Target, a CARD domain-containing protein from Fundulus heteroclitus: ITRVSADEQLREHRTKIIDGISEPVLKSLLDKLLEIEVLSDAEREEIEKEKTRGDKARVLVDMVRRKGNDASSDMIHLLTELDPFFSEHLGLM

Starting nanobody (VHH): QVQLVESGGGLVQPGRSLRLSCAASGYIDSYSAWAWYRQAPGKQRELVASITVDDITKYADSVKGRFTISRDNGKNTVYLQMNSLKPEDTAVYYCNVGATRYWGQGTQVTVSS

The two are predicted to dock like this:
């Protein structure tokens, strides 16, 4: 049994998150990450410049993963609060 | 602090219906998913149904087509309509908001002839 860090979990599940996250959940996740200051206003703006849901999700996952384990853990917890079936499907719960 | 109170459980025969209710006291933000979980004796708690932002509903395969989750437009209350109940639906049913954050005490559903 191997326990992986939150930032490694985001890296490992990167493609599934990008492909599977819905637009409403993505918008909610961005709002929550800004509220808890994992994202800055500038970072939120950078993500919103992307034209597609998938590209927004890609930038988001990579930004948060690169911020380290604490930020990544916050994102995983928020995602489970927002969409438990999606999180369970990914093995994040 | 938010408290969740489930109601509507009981003993019913196979093929019958039950409607579970979950009422919240206190503020719940509009982004948190509401869910029903269930746990049978000796088994792990399993996610049964969820309703997320914009009223998107999802279901475990074992209950699709039989169970319906819904939310009161006035907020703070969710329901689980359980039709065509089977003995394997026997469990304690728990209301949940925000995954790990708020849980009810549970309501027993027993399906037996």
């Amino acid at each position: 049994i191997t326990r992986v860090s939150a930032d490694e979990q985001l890296r490992e599940h990167r493609t599934k998150i990008i492909d599977g996250i819905s637009e409403p959940v993505l918008k909610s996740l961005l709002d929550k990450l800004l509220e808890i200051e994992v994202l800055s206003d500038a970072e939120r703006e950078e993500i919103e410049k992307e034209k597609t849901r998938g590209d927004k999700a890609r930038v988001l996952v990579d930004m948060v993963r690169r911020k380290g384990n604490d930020a990544s853990s916050d994102m995983i917890h928020l995602l489970t609060e927002l969409d438990p079936f999606f999180s369970e499907h990914l093995g994040l719960m | 602090q938010v408290q969740l109170v489930e109601s509507g459980g009981g003993l019913v025969q196979p093929g019958r219906s039950l409607r579970l209710s979950c009422a919240a006291s206190g503020y719940i933000d509009s982004y948190s998913a509401w869910a029903w979980y269930r746990q049978a004796p000796g088994k792990q708690r399993e996610l049964v149904a969820s309703i997320t932002v914009d009223d998107i509903t999802k279901y475990a395969d074992s209950v699709k087509g039989r169970f319906t989750i819904s939310r009161d437009n006035g907020k703070n209350t969710v329901y689980l309509q359980m039709n065509s109940l089977k003995p394997e639906d026997t469990a304690v049913y728990y209301c949940n908001v925000g995954a790990t954050r708020y849980w009810g005490q549970g309501t027993q559903v027993t399906v037996s002839s």

The site is mostly helical. The nanobody's CDR1 meets target Ser28, Asp31 and Lys32, and binder Ala33 forms a backbone-to-backbone hydrogen bond with target Glu81. CDR2 covers target Pro24, Val25, Asp83 and Phe85, CDR3 reaches target Thr80 and Glu81, and framework Leu47 rests against target Pro84, Phe85 and Glu88.

Numbering is sequential along each chain, with no antibody scheme, and every replacement is in the binder. All structures and outcomes here are computed predictions, untested by experiment. The baseline is the best design so far.

## Design 1: positions 31, 50 and 98

Tyr31 to His, Ser50 to Thr and Gly98 to Tyr come together. Tyr31 lies against target Ser28, Asp31 and Lys32, hydrogen-bonding to Asp31. Ser50 touches target Phe85, and Gly98 grazes target Glu81.

The predicted effect is strongly negative, so the starting sequence remains the baseline. No reliable pose emerges. A shorter ring at 31 or crowding at 50 or 98 could be responsible.

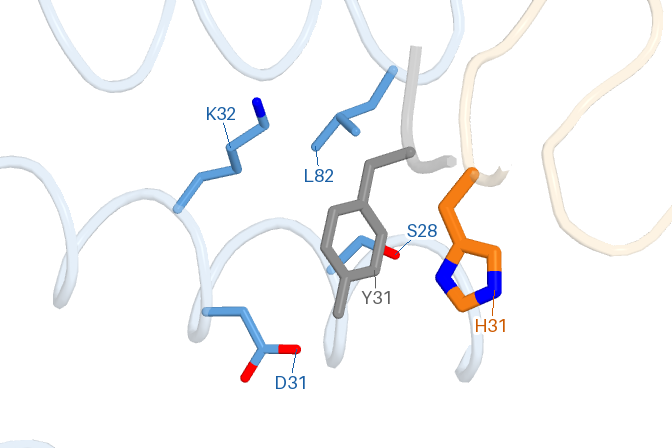
Tyr31 to His, overlaid on the earlier pose near target Ser28, Asp31 and Lys32, with the old side chain gray, the new one orange and target residues blue. Throughout, dashed lines are the polar contacts of just the one model drawn; a bond that most other predictions lack is treated as absent in the text.

## Design 2: positions 32, 58 and 99

The replacements are Ser32 to Tyr in CDR1, Lys58 to His in CDR2 and Ala99 to Thr in CDR3. Ser32 hardly reaches target Glu81, Lys58 contacts target Phe85 and forms a salt bridge with Asp83, and Ala99 touches target Thr80.

The predicted effect is positive, and all three enter the baseline. Tyr32 lies against Glu81, while Thr99 hydrogen-bonds to the Thr80 backbone and also reaches target Met93. His58 keeps Phe85 but gives up the salt bridge. The added contact may outweigh that loss, though no single replacement can take the credit.

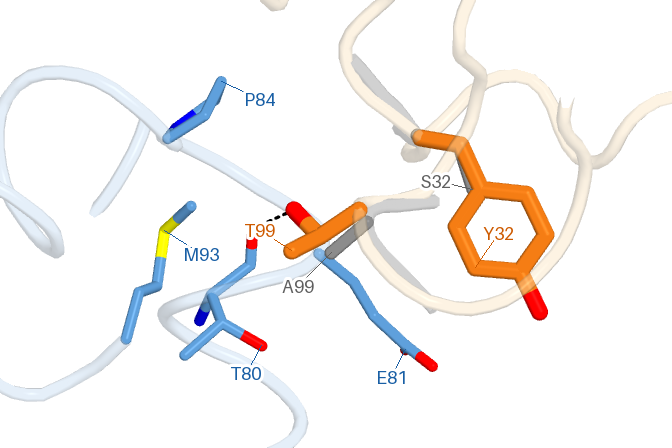
Ala99 to Thr and Ser32 to Tyr, with target Thr80, Glu81 and Met93.

## Design 3: positions 32, 50 and 99

Tyr32 to Arg and Ser50 to Val change the residues against target Glu81 and Phe85. Thr99 to Ala removes the side chain that touches target Thr80 and Met93 and bonds to the Thr80 backbone.

This has a large negative predicted effect, and the baseline stays. The binder cannot be placed with confidence, so contacts offer no explanation.

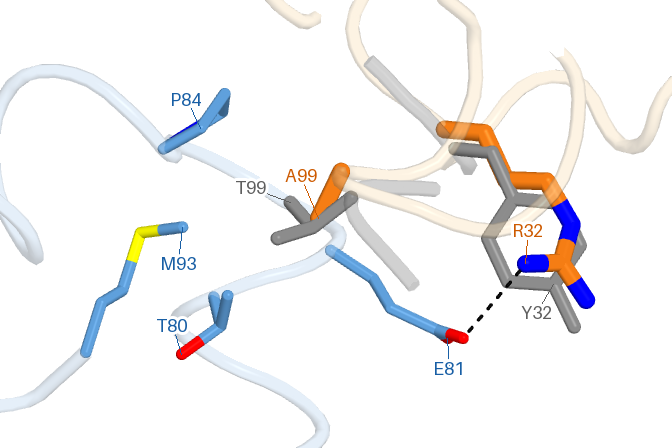
Thr99 to Ala and Tyr32 to Arg, with target Thr80, Glu81 and Met93.

## Design 4: position 54

Asp54 to Gly removes a charged CDR2 side chain that sits against target Pro24.

On its own, it has a positive predicted effect and joins the baseline. Gly54 only brushes Pro24, but binder Ile56 now settles against that ring. A hydrocarbon side chain probably suits proline better than a carboxylate does, and glycine may let the loop bend to bring it there.

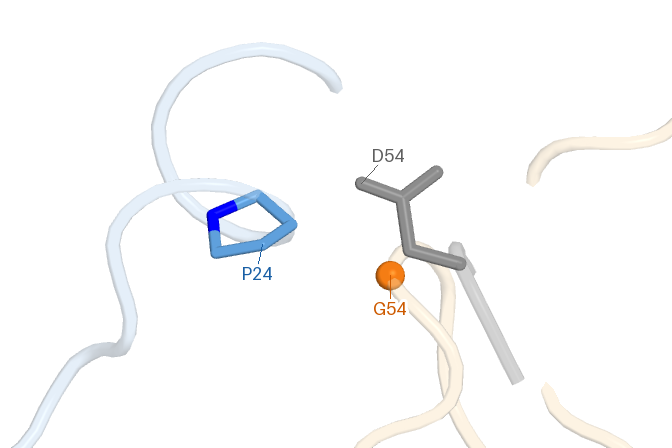
Asp54 to Gly beside target Pro24.

## Design 5: positions 32, 52 and 100

This design combines Tyr32 to Phe, Thr52 to Ser and Thr100 to Ile. Tyr32 contacts target Glu81, Thr52 contacts target Asp83, and Thr100 skims target His77 and Glu81.

The predicted effect is strongly negative, and none is kept. Phe32 still meets Glu81, Ser52 bonds to the backbone of target Leu82, and Ile100 finds no stable partner. Binder Tyr31 gains a bond to the target Leu78 backbone and binder Val53 reaches Leu82, but binder Arg101 stops lying against Glu81. The new hydrogen bonds apparently do not make up for the rearrangement.

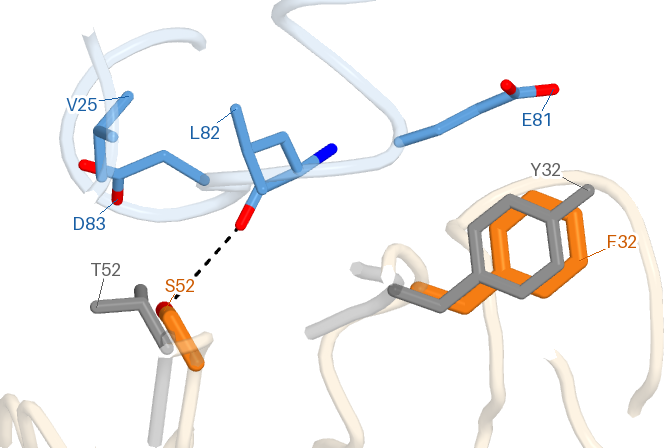
Thr52 to Ser and Tyr32 to Phe, with target Glu81, Leu82 and Asp83.

## Design 6: positions 29, 31 and 53

Asp29 to Ser removes a salt bridge with target Lys32, and Tyr31 to Phe removes the hydroxyl of the residue bonded to target Asp31. Val53 to Leu enlarges the side chain against target Pro24 and Val25.

Together their predicted effect is sharply negative, leaving the baseline unchanged. There is no trustworthy pose to inspect. Losing polar anchors and crowding CDR2 are both plausible causes.

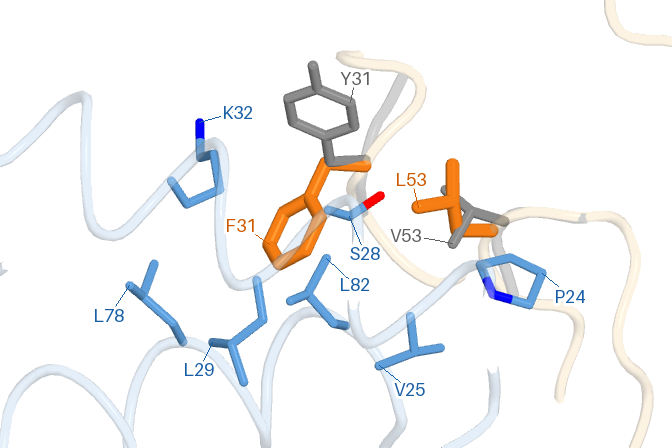
Tyr31 to Phe and Val53 to Leu, overlaid on the earlier pose near target Pro24, Val25, Ser28 and Lys32.

## Design 7: position 32

Tyr32 to Arg, now alone, swaps the ring against target Glu81 for a positive charge.

The predicted effect is strongly negative, so Tyr32 stays. Arg32 does form a salt bridge with Glu81, but binder Arg101, which already pairs with that glutamate, loses its close fit against it. The arginines may be competing for one partner.

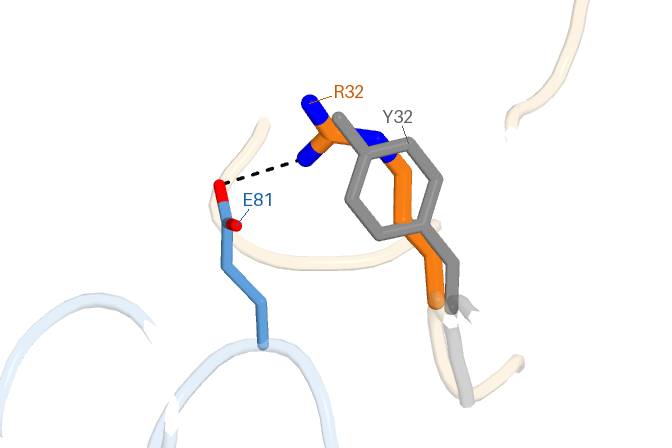
Tyr32 to Arg beside target Glu81.

## Design 8: positions 98, 99 and 101

CDR3 receives Gly98 to His, Thr99 to Leu and Arg101 to Tyr. Gly98 grazes target Glu81, Thr99 holds target Thr80 and Met93, and Arg101 makes the Glu81 salt bridge.

A large negative predicted effect rules this set out, and the pose shifts. His98 hydrogen-bonds to Glu81, Leu99 touches Thr80 and Glu81 without the backbone bond, and Tyr101 makes no lasting contact. The histidine bond seems a poor exchange for the lost polar anchors.

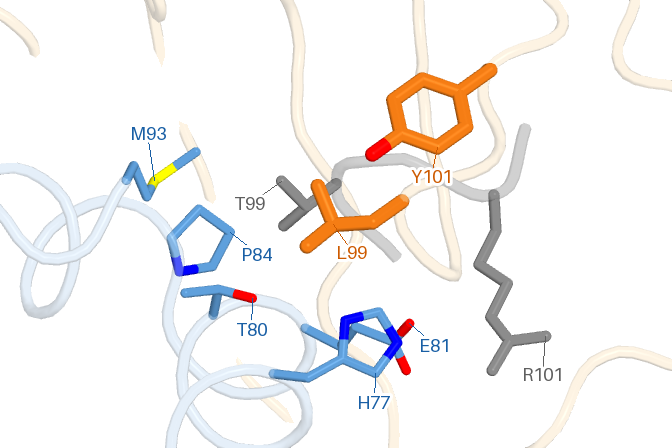
Thr99 to Leu and Arg101 to Tyr, with target Thr80, Glu81 and Met93.

## Design 9: position 53

Val53 to Ile adds one methylene group to the residue against target Pro24 and Val25.

Small as the change is, its predicted effect is strongly negative, and Val53 stays. Ile53 touches the same residues, so the contacts do not explain the result. The fit may simply be tight.

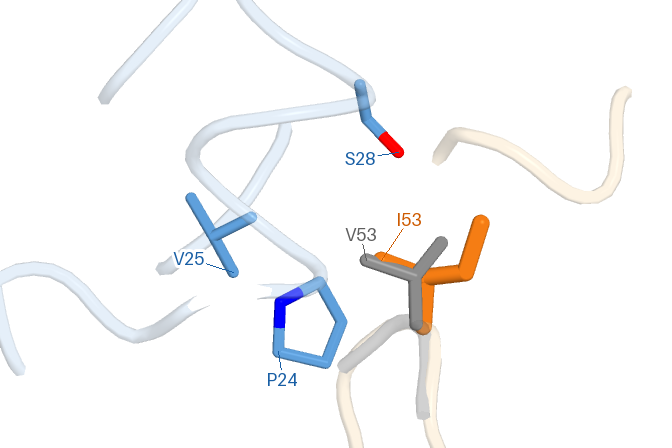
Val53 to Ile, with target Pro24, Val25 and Ser28.

## Design 10: positions 50, 53 and 56

Ser50 to Pro, Val53 to His and Ile56 to Gln all fall in CDR2. Ser50 now contacts target Pro84 as well as Phe85, Val53 meets target Pro24 and Val25, and Ile56 meets Pro24.

The predicted effect is heavily negative, with no dependable pose, and the baseline holds. Polar side chains probably suit the nonpolar Pro24 patch poorly, and proline could distort the binder's backbone.

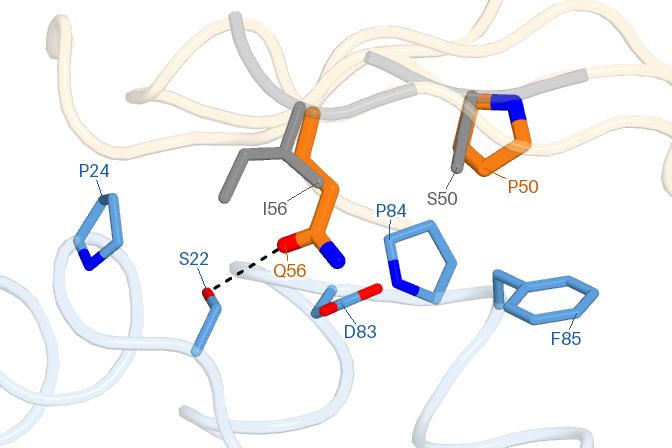
Ser50 to Pro and Ile56 to Gln, with target Pro24, Pro84 and Phe85.

## Design 11: positions 32, 35 and 50

Tyr32 to Trp, Ala35 to Val and Ser50 to Thr each add bulk. Tyr32 contacts target Glu81, Ala35 just reaches target Pro84, and Ser50 meets Pro84 and Phe85.

Here the predicted effect is negative, and none is carried forward. Trp32 hydrogen-bonds to Glu81, Val35 presses on Pro84, and Thr50 keeps only Phe85. Binder Thr99 loses its bond to target Thr80, and binder Arg101 loses Glu81, salt bridge included. The extra volume may push CDR3 out of position.

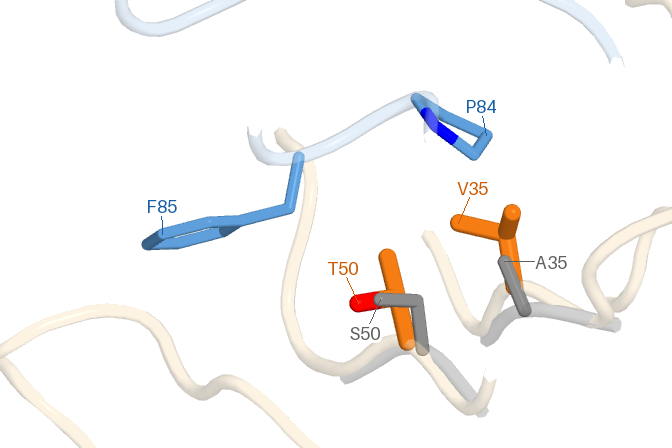
Ser50 to Thr and Ala35 to Val, with target Pro84 and Phe85.

## Design 12: positions 32, 52 and 58

Tyr32 to Ser and His58 to Lys restore the starting residues at target Glu81 and Phe85. Thr52 to Glu changes the residue against target Asp83.

The combination is rejected, with a strongly negative predicted effect. Lys58 regains its Asp83 salt bridge, but Glu52 brings a negative charge close to that same aspartate, which probably repels it. Ser32 scarcely reaches Glu81, binder Arg101 no longer lies against it, and binder Ser50 loses target Pro84.

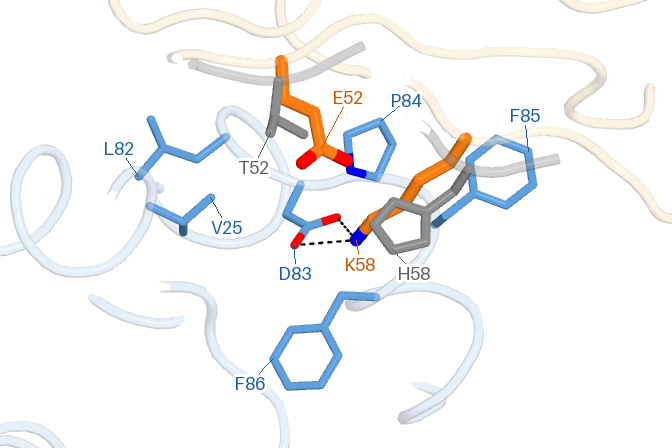
Thr52 to Glu and His58 to Lys, with target Asp83 and Phe85.

## Design 13: positions 29, 32 and 56

Asp29 to Glu lengthens the salt-bridge partner of target Lys32. Tyr32 to Ile and Ile56 to Tyr change the residues against target Glu81 and Pro24.

The predicted effect is negative by a wide margin, so the baseline stands. Glu29 keeps the salt bridge and Tyr56 keeps Pro24, but Ile32 makes only glancing contact with Glu81, and binder Tyr31 loses target Ser28. A looser CDR1 fit may contribute.

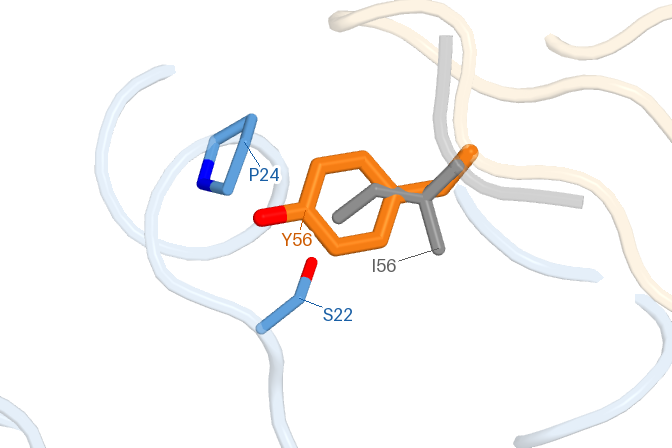
Ile56 to Tyr, with target Ser22 and Pro24.

## Design 14: position 53

Val53 to Pro puts a rigid ring where valine meets target Pro24 and Val25.

Its predicted effect is negative, though less so than isoleucine's, and valine is retained. Pro53 keeps Pro24 and trades Val25 for target Ser28 and Leu82. This position seems sensitive to shape as well as size.

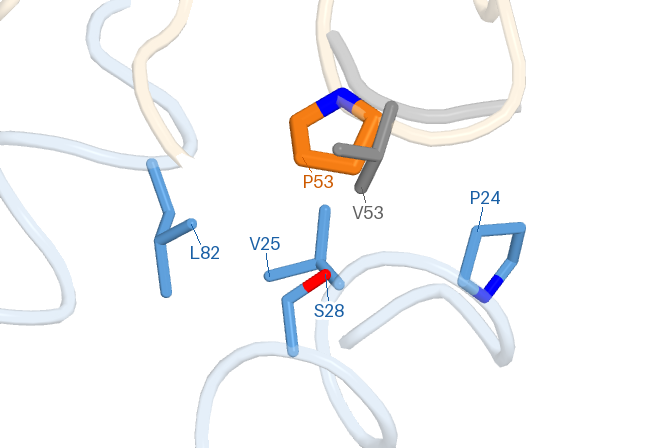
Val53 to Pro, with target Pro24, Val25, Ser28 and Leu82.

## Design 15: positions 31, 54 and 101

The replacements are Tyr31 to Phe, Gly54 to Ser and Arg101 to Ser. Tyr31 bonds to target Asp31, Gly54 brushes target Pro24, and Arg101 pairs with target Glu81.

The predicted effect is negative, and the baseline is unchanged. Phe31 leaves Asp31 for target Leu78 and Leu82 while keeping Ser28 and Lys32. Ser54 touches Pro24, and Ser101 has no consistent contact. Binder Thr52 and Val53 pick up Leu82, but Thr52 loses target Asp83 and binder Ser50 loses target Pro84. The missing hydrogen bond and salt bridge may outweigh these gains.

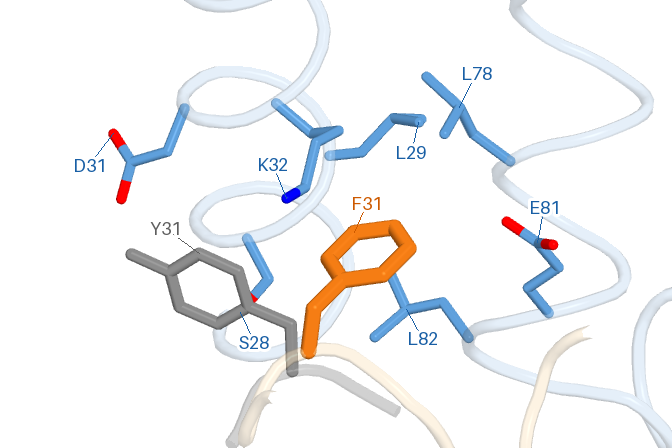
Tyr31 to Phe, with target Asp31, Lys32, Leu78 and Leu82.

## Design 16: position 35

Ala35 to Lys places a long, charged side chain where alanine just reaches target Pro84.

This gives a large negative predicted effect, so Ala35 stays. Lys35 contacts Pro84, but binder Ile56 loses target Pro24, binder Thr99 loses its bond to target Thr80, and binder Arg101 fits less closely against target Glu81. Losses this widespread suggest that lysine acts as a wedge.

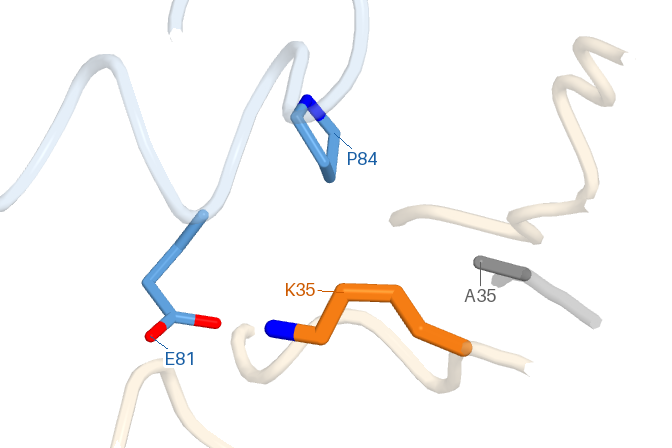
Ala35 to Lys, with target Glu81 and Pro84.

## Design 17: position 98

Gly98 to Ile adds a branched side chain where CDR3 grazes target Glu81.

The predicted effect is strongly negative, and glycine remains. Ile98 lies against Glu81, while binder Arg101 loses both its close contact and its salt bridge there. Glycine probably leaves room for that pairing, consistent with the designs carrying Tyr or His here.

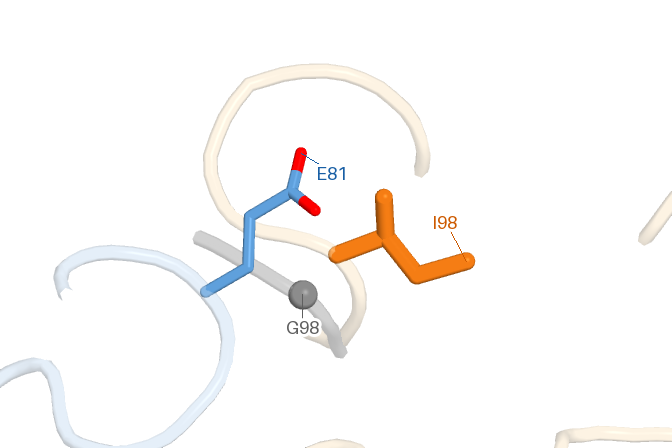
Gly98 to Ile beside target Glu81.

## Design 18: positions 31, 50 and 54

Tyr31 to Phe accompanies Ser50 to Ala and Gly54 to Leu. Tyr31 contacts target Ser28, Asp31 and Lys32, Ser50 contacts target Pro84 and Phe85, and Gly54 skims target Pro24.

With a strongly negative predicted effect, these are dropped. Ala50 keeps its contacts, Phe31 meets target Lys32, Leu78, Glu81 and Leu82, and Leu54 reaches Ser28 and Leu82. Binder Asp29 loses its salt bridge, and binder Thr52 gains Pro84. Binder Ala33 loses Pro84 and exchanges its backbone-to-backbone bond for other contacts with Glu81. CDR1 appears to slip from its original seat.

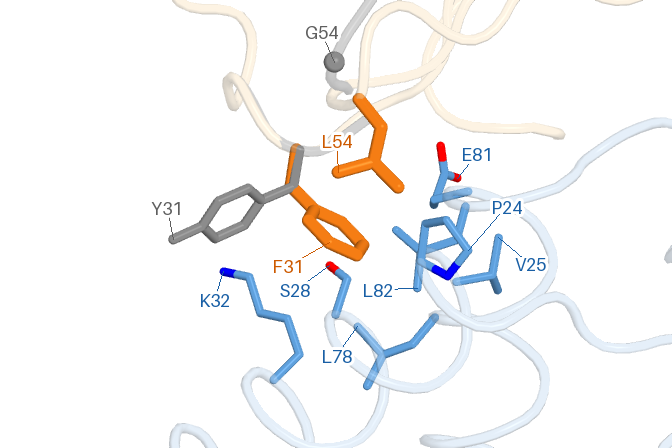
Tyr31 to Phe and Gly54 to Leu, with the old binder overlaid on the new pose near target Ser28, Lys32, Leu78 and Leu82.

The best overall is design 4, carrying Ser32 to Tyr, Asp54 to Gly, Lys58 to His and Ala99 to Thr. It is predicted to be far better than the start, with a confidently modelled interface.

Final sequence: QVQLVESGGGLVQPGRSLRLSCAASGYIDSYYAWAWYRQAPGKQRELVASITVGDITHYADSVKGRFTISRDNGKNTVYLQMNSLKPEDTAVYYCNVGTTRYWGQGTQVTVSS

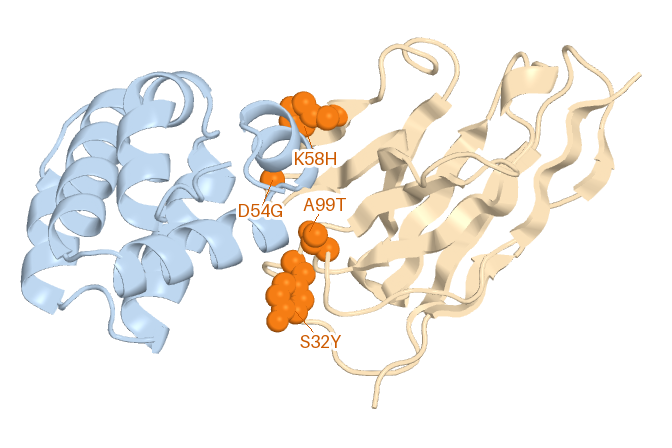
The final complex, with the target pale blue, the binder pale orange and side chains that differ from the start as orange spheres.

Around target Glu81, the predictions favor binder Ala33's backbone bond, Tyr32 alongside, and a salt bridge from Arg101, with Gly98 leaving room. Next door, Thr99 offers a small polar side chain to the target Thr80 backbone. At target Asp31 and Lys32, they favor binder Tyr31 with its hydroxyl and the acidic Asp29, although neither was changed alone.

The target's Pro24 and Val25 patch is best served in these models by nonpolar Val53 and Ile56, with Gly54 between them. Target Asp83, Pro84 and Phe85 suit small residues at binder 35, 50 and 52, flanked by Leu47 and His58.

The predictions disfavor bulk at binder 35 or 98, reshaping Val53, a second arginine at target Glu81 and, less certainly, an acid facing target Asp83. A new contact tends not to pay when it displaces an existing one.